The target, actin-depolymerizing factor 1 from Petunia hybrida: MANAASGMAVHDDCKLRFLELKAKRTHRFIVYKIEEKQKQVVVEKIGEPTESYEDFAASLPENECRYAVYDFDFVTAENCQKSRIFFIAWCPDTARVRSKMIYASSKDRFKRELDGIQVELQACDPTEMGLDVIQSRAN

The starting design, an 80-residue minibinder: LSEEEEKAEQLRGIREQIAFSGMTLREGARELRREIREEPSENDEEFLRLLIRAFRKEDPEIAEMYREILRELREMLARQ

The two are predicted to dock like this:
């Protein structure tokens, strides 16, 4: 009871798919959702390497919170190819406050399951996670 | 993490989210109250208990607002 009241469990797929994204580079992004009735975080969608950033952004619901990870490839000012794994807390302004609070209170525990996050963003609208913001934070 | 450290982490997350949304703690509690009245759920009880425990020491007035919401929720659920 106390454990159920104090946090959301993490479905095994969340870590498994993240490890595939990190180690095998087989996923461009992962969208995670809290299933409140089951009190757990689950994988909602996996983005293929051929999907664009615009496909990722479109996968986030306009009025609901989500967590996501995105494997962003870029070239540094020194012409070195690099990648950064972003964690994105999507908390749109139109989402319910209850949902925003639940996602906010669960976030750090969930992130600890995902070893290797390099950059964290919190976004309440699409402009706060636009490609320009991603590119700026990757450097 | 200890239970106390976990509660502090959850409280910090909630405060940051409310501020990120441009609300005071009181405004956040009022919005939560409105949402629960519209769509009450048994899961809300456990979340309200977490909020009460998290705010009890650092902001007893906010914790009391959540206690009032919890009483209302229990009345609504009892009518179902």
């Amino acid at each position: 009871m106390a454990n159920a009241a104090s946090g959301m469990a993490v479905h095994d797929d969340c870590k498994l798919r993240f490890l595939e994204l990190k180690a095998k580079r087989t996923h461009r992004f992962i969208v995670y959702k809290i299933e409140e009735k089951q009190k757990q975080v689950v994988v909602e969608k996996i983005g293929e390497p051929t999907e664009s950033y615009e496909d990722f952004a479109a996968s986030l619901p306009e009025n609901e919170c989500r967590y996501a990870v995105y494997d962003f490839d870029f070239v540094t000012a020194e012409n070195c190819q690099k990648s950064r794994i972003f964690f994105i807390a999507w908390c749109p302004d139109t989402a319910r406050v209850r949902s925003k609070m639940i996602y906010a209170s669960s976030k750090d525990r969930f992130k600890r399951e995902l070893d290797g996050i390099q950059v964290e963003l919190q976004a309440c609208d699409p402009t706060e996670m636009g490609l320009d913001v991603i590119q700026s934070r990757a450097n | 993490l200890s239970e106390e450290e976990e509660k502090a982490e959850q409280l910090r997350g909630i405060r940051e989210q409310i501020a990120f949304s441009g609300m005071t703690l009181r405004e956040g509690a009022r919005e939560l109250r409105r949402e629960i009245r519209e769509e009450p759920s048994e899961n809300d009880e456990e979340f309200l208990r977490l909020l009460i425990r998290a705010f009890r020491k650092e902001d007893p007035e906010i914790a009391e607002m959540y206690r009032e919401i919890l009483r209302e929720l229990r009345e609504m659920l009892a009518r179902q």

The site centred on a target helix that presented hydrophobic V97, M101, I102 and A104 among charged R98, K100, D108, R109 and R112. Around it lay target loop residues such as S6, E36, K37 and R96, the strand residues K39 and Q122, and the acidic E128. The binder met this surface with its first three helices. All effects on binding described here came from a model that predicts structures, and neither they nor the contacts were measured at the bench. Each variant was compared with the parent sequence, meaning the best design up to that point.

L1Q/E35D/F47K was predicted to bind far worse than the starting design. Binder F47 had rested against target M101 and I102, whereas lysine only grazed target S105. Binder D35 kept the hydrogen bonds to the backbone of target V97 and R98, and Q1 hydrogen-bonded to target R112. Putting a charge in place of the aromatic ring was the likeliest cost, though it was not tested alone.

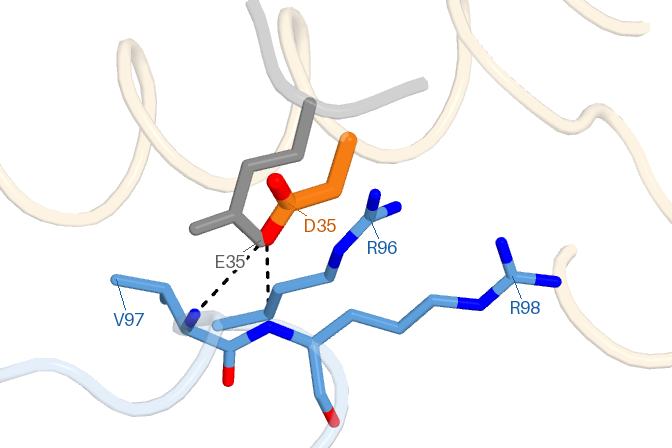
E35D beside target R96, V97 and R98, with the old side chain gray, the new one orange and target residues blue. Here and below, any dashes link polar atoms that lie close in one sampled model; some don't hold up in repeat predictions, and the text doesn't count them.

L1P/Q17M/N43G scored about level with the parent sequence and was not kept. At binder position 17, methionine gave up a hydrogen bond to target Q122 and contact with C91, but reached M101. Binder G43 lost the hydrogen bond to the target E36 backbone, and P1 scarcely met target R112. Gains and losses may have cancelled.

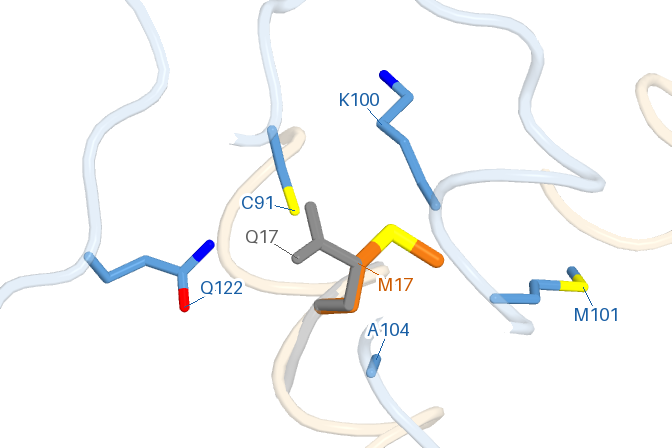
Q17M among target C91, K100, M101, A104 and Q122.

I14F alone was predicted to be harmful. The ring retained contact with target S105 and added M101, but binder F47 lost its own contact with that methionine. The extra bulk probably disturbed the neighbouring packing.

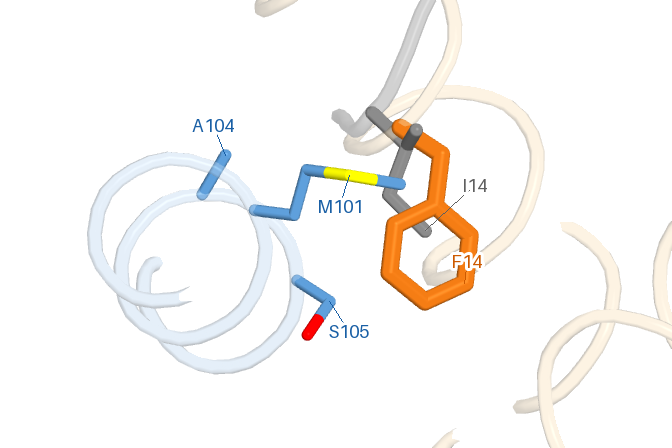
I14F with target M101, A104 and S105.

I18V came out behind in the prediction. Isoleucine had leaned on target M101, and valine, one carbon shorter, hardly reached it. This position seemed to need the longer side chain to close the hydrophobic contact.

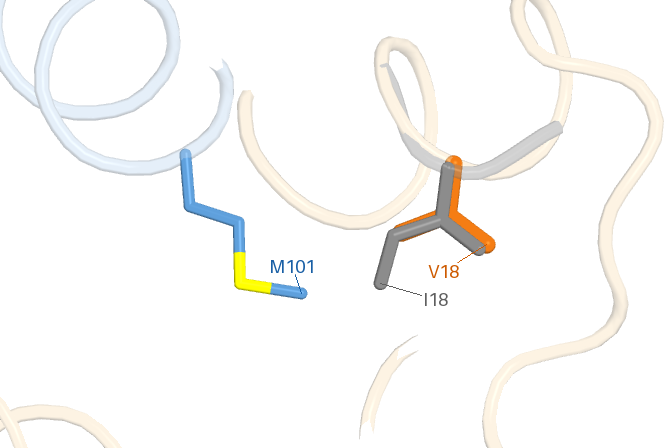
I18V next to target M101.

I14V was predicted to bind better and became the parent sequence. Valine lay against target M101 instead of S105, and binder L32, L51 and Y66 also closed in on that methionine. Together with the phenylalanine result, this suggested that a smaller residue at 14 let the surrounding helices settle onto the target.

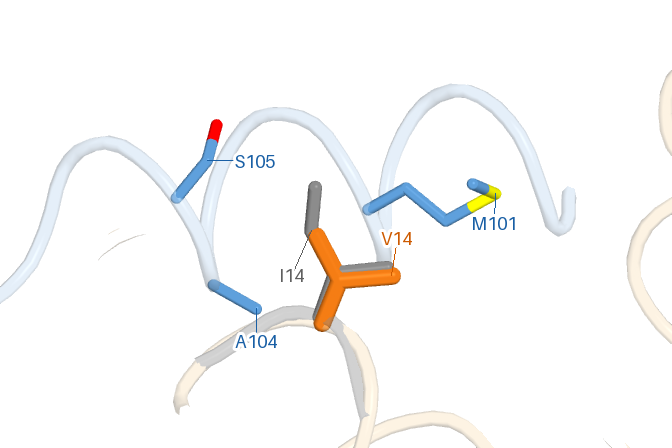
I14V alongside target M101, A104 and S105.

Q17M/N43G/F47L made no appreciable difference to the prediction and was set aside. Binder M17 again exchanged the hydrogen bond to target Q122 for packing on M101, while G43 replaced an asparagine that was by now only marginally in contact. Binder L47 held target I102 but traded M101 for R98. Leucine appeared tolerable in this combination, plausibly because it kept the position hydrophobic.

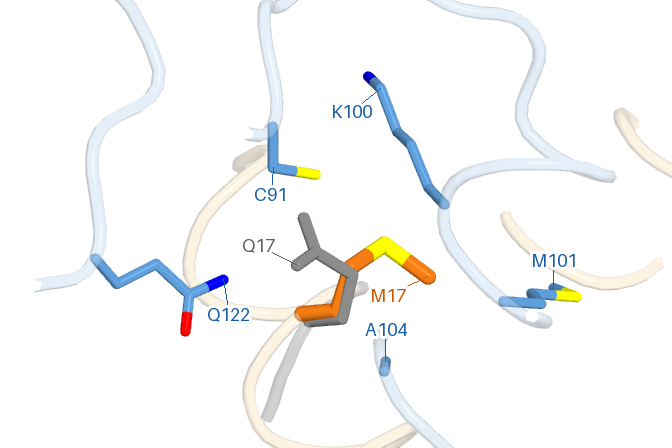
Q17M facing target C91, K100, M101, A104 and Q122.

E6L/E38Y/Y66L scored far below the parent sequence. Shortening binder Y66 removed its contact with target M101, and binder L32 and L51 lost theirs too. The two glutamates had only brushed the target, and their replacements added no firm contact. Looser packing around M101 was a reasonable explanation, although removing two acids near target arginines could also have mattered.

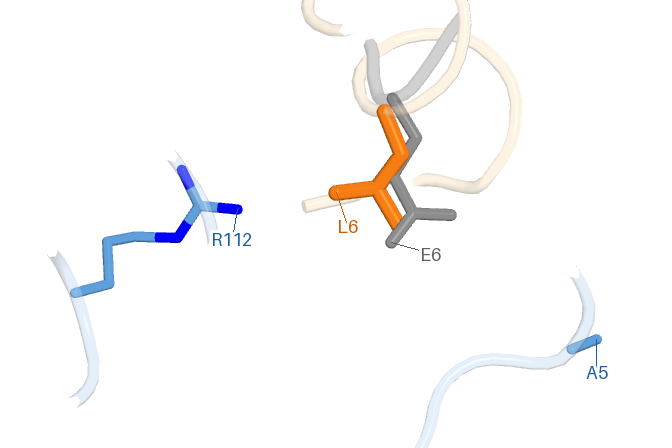
E6L with target A5 and R112.

Q17M/F20R/S41L came out slightly ahead in the prediction, and all three substitutions were carried forward. Binder F20 had covered target Q122 and C124; arginine stayed on Q122 and added a salt bridge to E128. Binder L41 packed against target R98, where serine had made no lasting contact, and M17 lay across target K100, M101 and A104. Binder S21 also gained a hydrogen bond to target K100. The margin may have been small because binder V14 and L51 slipped off M101.

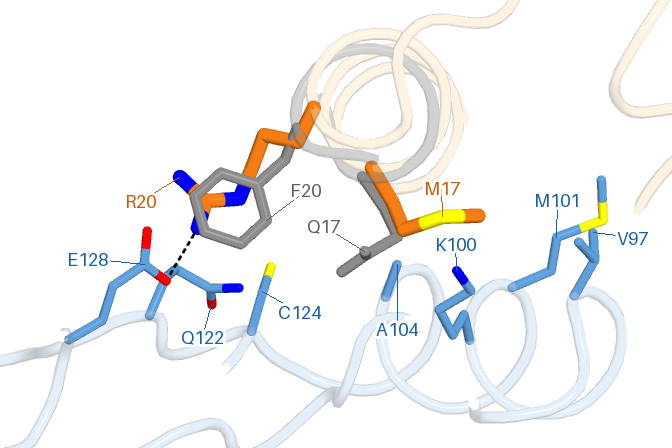
Q17M and F20R with target K100, M101, A104, Q122, C124 and E128.

M17F/M23R/G28M was predicted to be harmless but no improvement, so the parent sequence stood. Binder F17 met the same target residues as methionine had. Binder M28 reached target M101 as L32 of the binder let go, and R23 brought a positive charge close to target K100. That repulsion may have offset any benefit from the new packing.

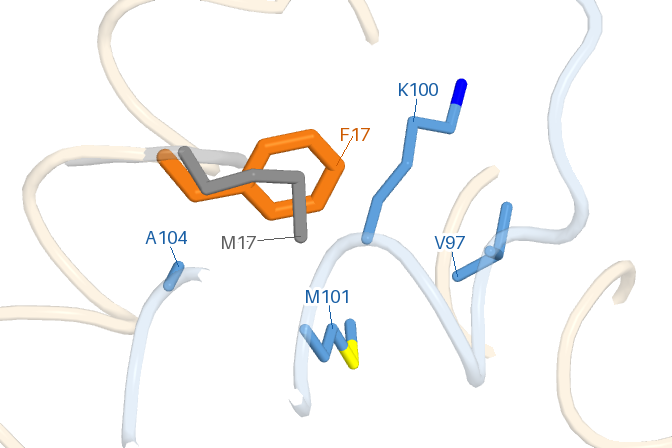
M17F against target V97, K100, M101 and A104.

With M17Y/F47M/R53W the prediction was essentially unchanged, and nothing was retained. Binder Y17 still covered target K100, M101 and A104, and binder M47 preserved the contacts with target M101 and I102. At binder position 53, arginine had skimmed target A5 and tryptophan found no stable partner. Positions 17 and 47 both seemed to accept more than one large, mostly nonpolar shape.

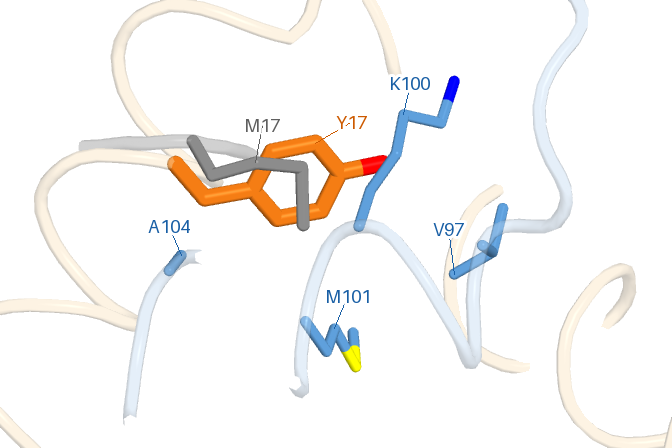
M17Y against target V97, K100, M101 and A104.

The single substitution E42Q scored below the parent sequence. This binder loop glutamate had made only glancing contact with target K37, and glutamine made none that persisted. Elsewhere, binder S21 lost its hydrogen bond to target K100, but that had also happened in variants that scored level. The contacts did not really explain this result.

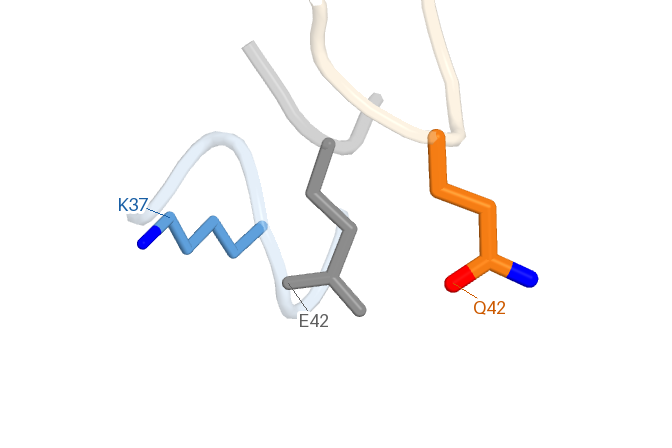
E42Q near target K37.

E39W/E42A/L51Y was predicted to bind far worse. Binder W39 kept the backbone hydrogen bond to target R98, and A42 lost a faint contact with target K37. The larger binder Y51 pressed onto target M101 while binder F47 came away from it, much as with I14F. Crowding and the loss of two acids near basic target residues were both plausible causes.

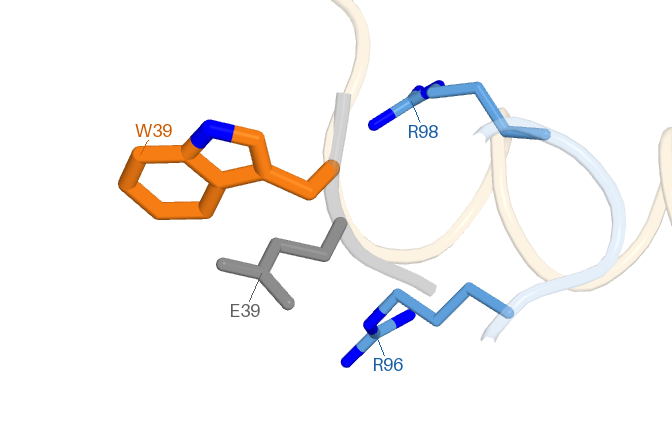
E39W beside target R96 and R98.

E9K/M17D/E46Q fell far behind in the prediction. Reversing the charge of binder E9 broke its salt bridge with target R112, and neutralizing binder E46 broke the one with target K39. Binder D17 paired with target K107 but gave up the packing on K100 and M101. Evidently neither that pair nor a hydrogen bond from binder Q46 to the target A5 backbone made up for the combined losses.

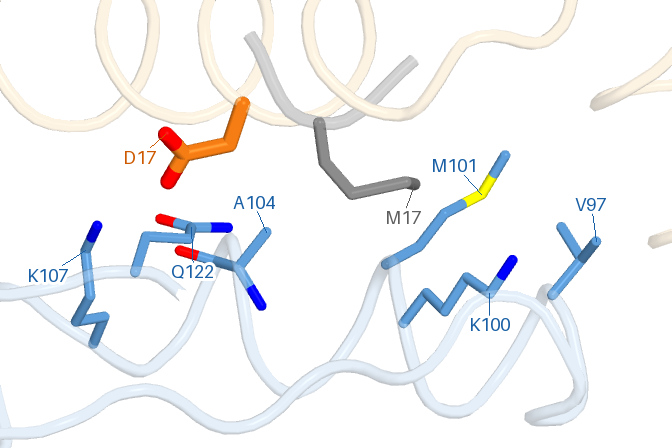
M17D among target K100, M101, A104, K107 and Q122.

E42P/N43G/A54L scored above the parent sequence and replaced it. The contacts offered no clear reason: binder P42 still only grazed target K37, G43 gave up contacts with target E36 and K39, and position 54 remained off the interface. Proline and glycine may have suited the turn into the third helix, or leucine may have improved packing within the binder.

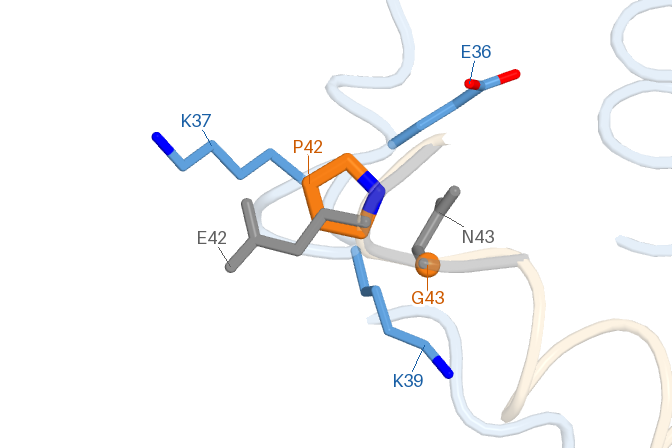
N43G and E42P with target E36, K37 and K39.

G13N/G28A/R49Q was predicted to be neutral and was not adopted. Where glycine had offered little, binder N13 packed against target A104 and hydrogen-bonded to D108. Binder A28 stayed at the fringe of target V97 and M101, and position 49 had no regular partner before or after. The gain was perhaps balanced by binder I18 leaving target M101 and binder R20 leaving target Q122.

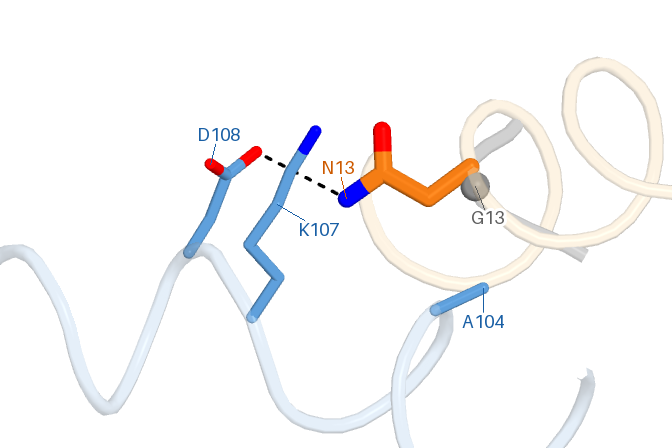
G13N with target A104, K107 and D108.

The best design overall carried I14V/Q17M/F20R/S41L/E42P/N43G/A54L and was predicted to bind far better than the start, with a confidently modelled interface. Its sequence was: LSEEEEKAEQLRGVREMIARSGMTLREGARELRREIREEPLPGDEEFLRLLIRLFRKEDPEIAEMYREILRELREMLARQ

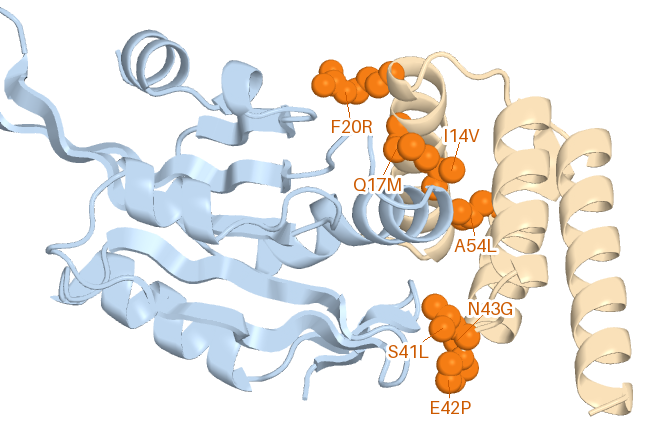
The final complex, with the target pale blue, the binder pale orange and side chains that differ from the start as orange spheres.

The predictions favored a binder that fitted hydrophobic side chains around target M101 without crowding it. On the binder, that meant a small valine at 14, the full reach of isoleucine at 18, methionine or an aromatic ring at 17, and phenylalanine at 47, where leucine and methionine were tolerated in combination. Around this core they favored complementary charges: binder E6 with target R109 and R112, and, again naming the binder first, E9 with R112, E38 with R96, D44 with R98, E46 with K39 and R20 with E128. Binder E35 held the backbone of target V97 and R98, and the preferred route into the third helix ran through L41, P42 and G43, with L54 further along. The predictions disfavored extra bulk at binder position 14, a shorter residue at 18 and glutamine at 42. Less certainly, since these changes came in groups, they also argued against charges at 17 or 47, tyrosine at 51, leucine at 66, and stripping away the acids that faced the target's basic rim.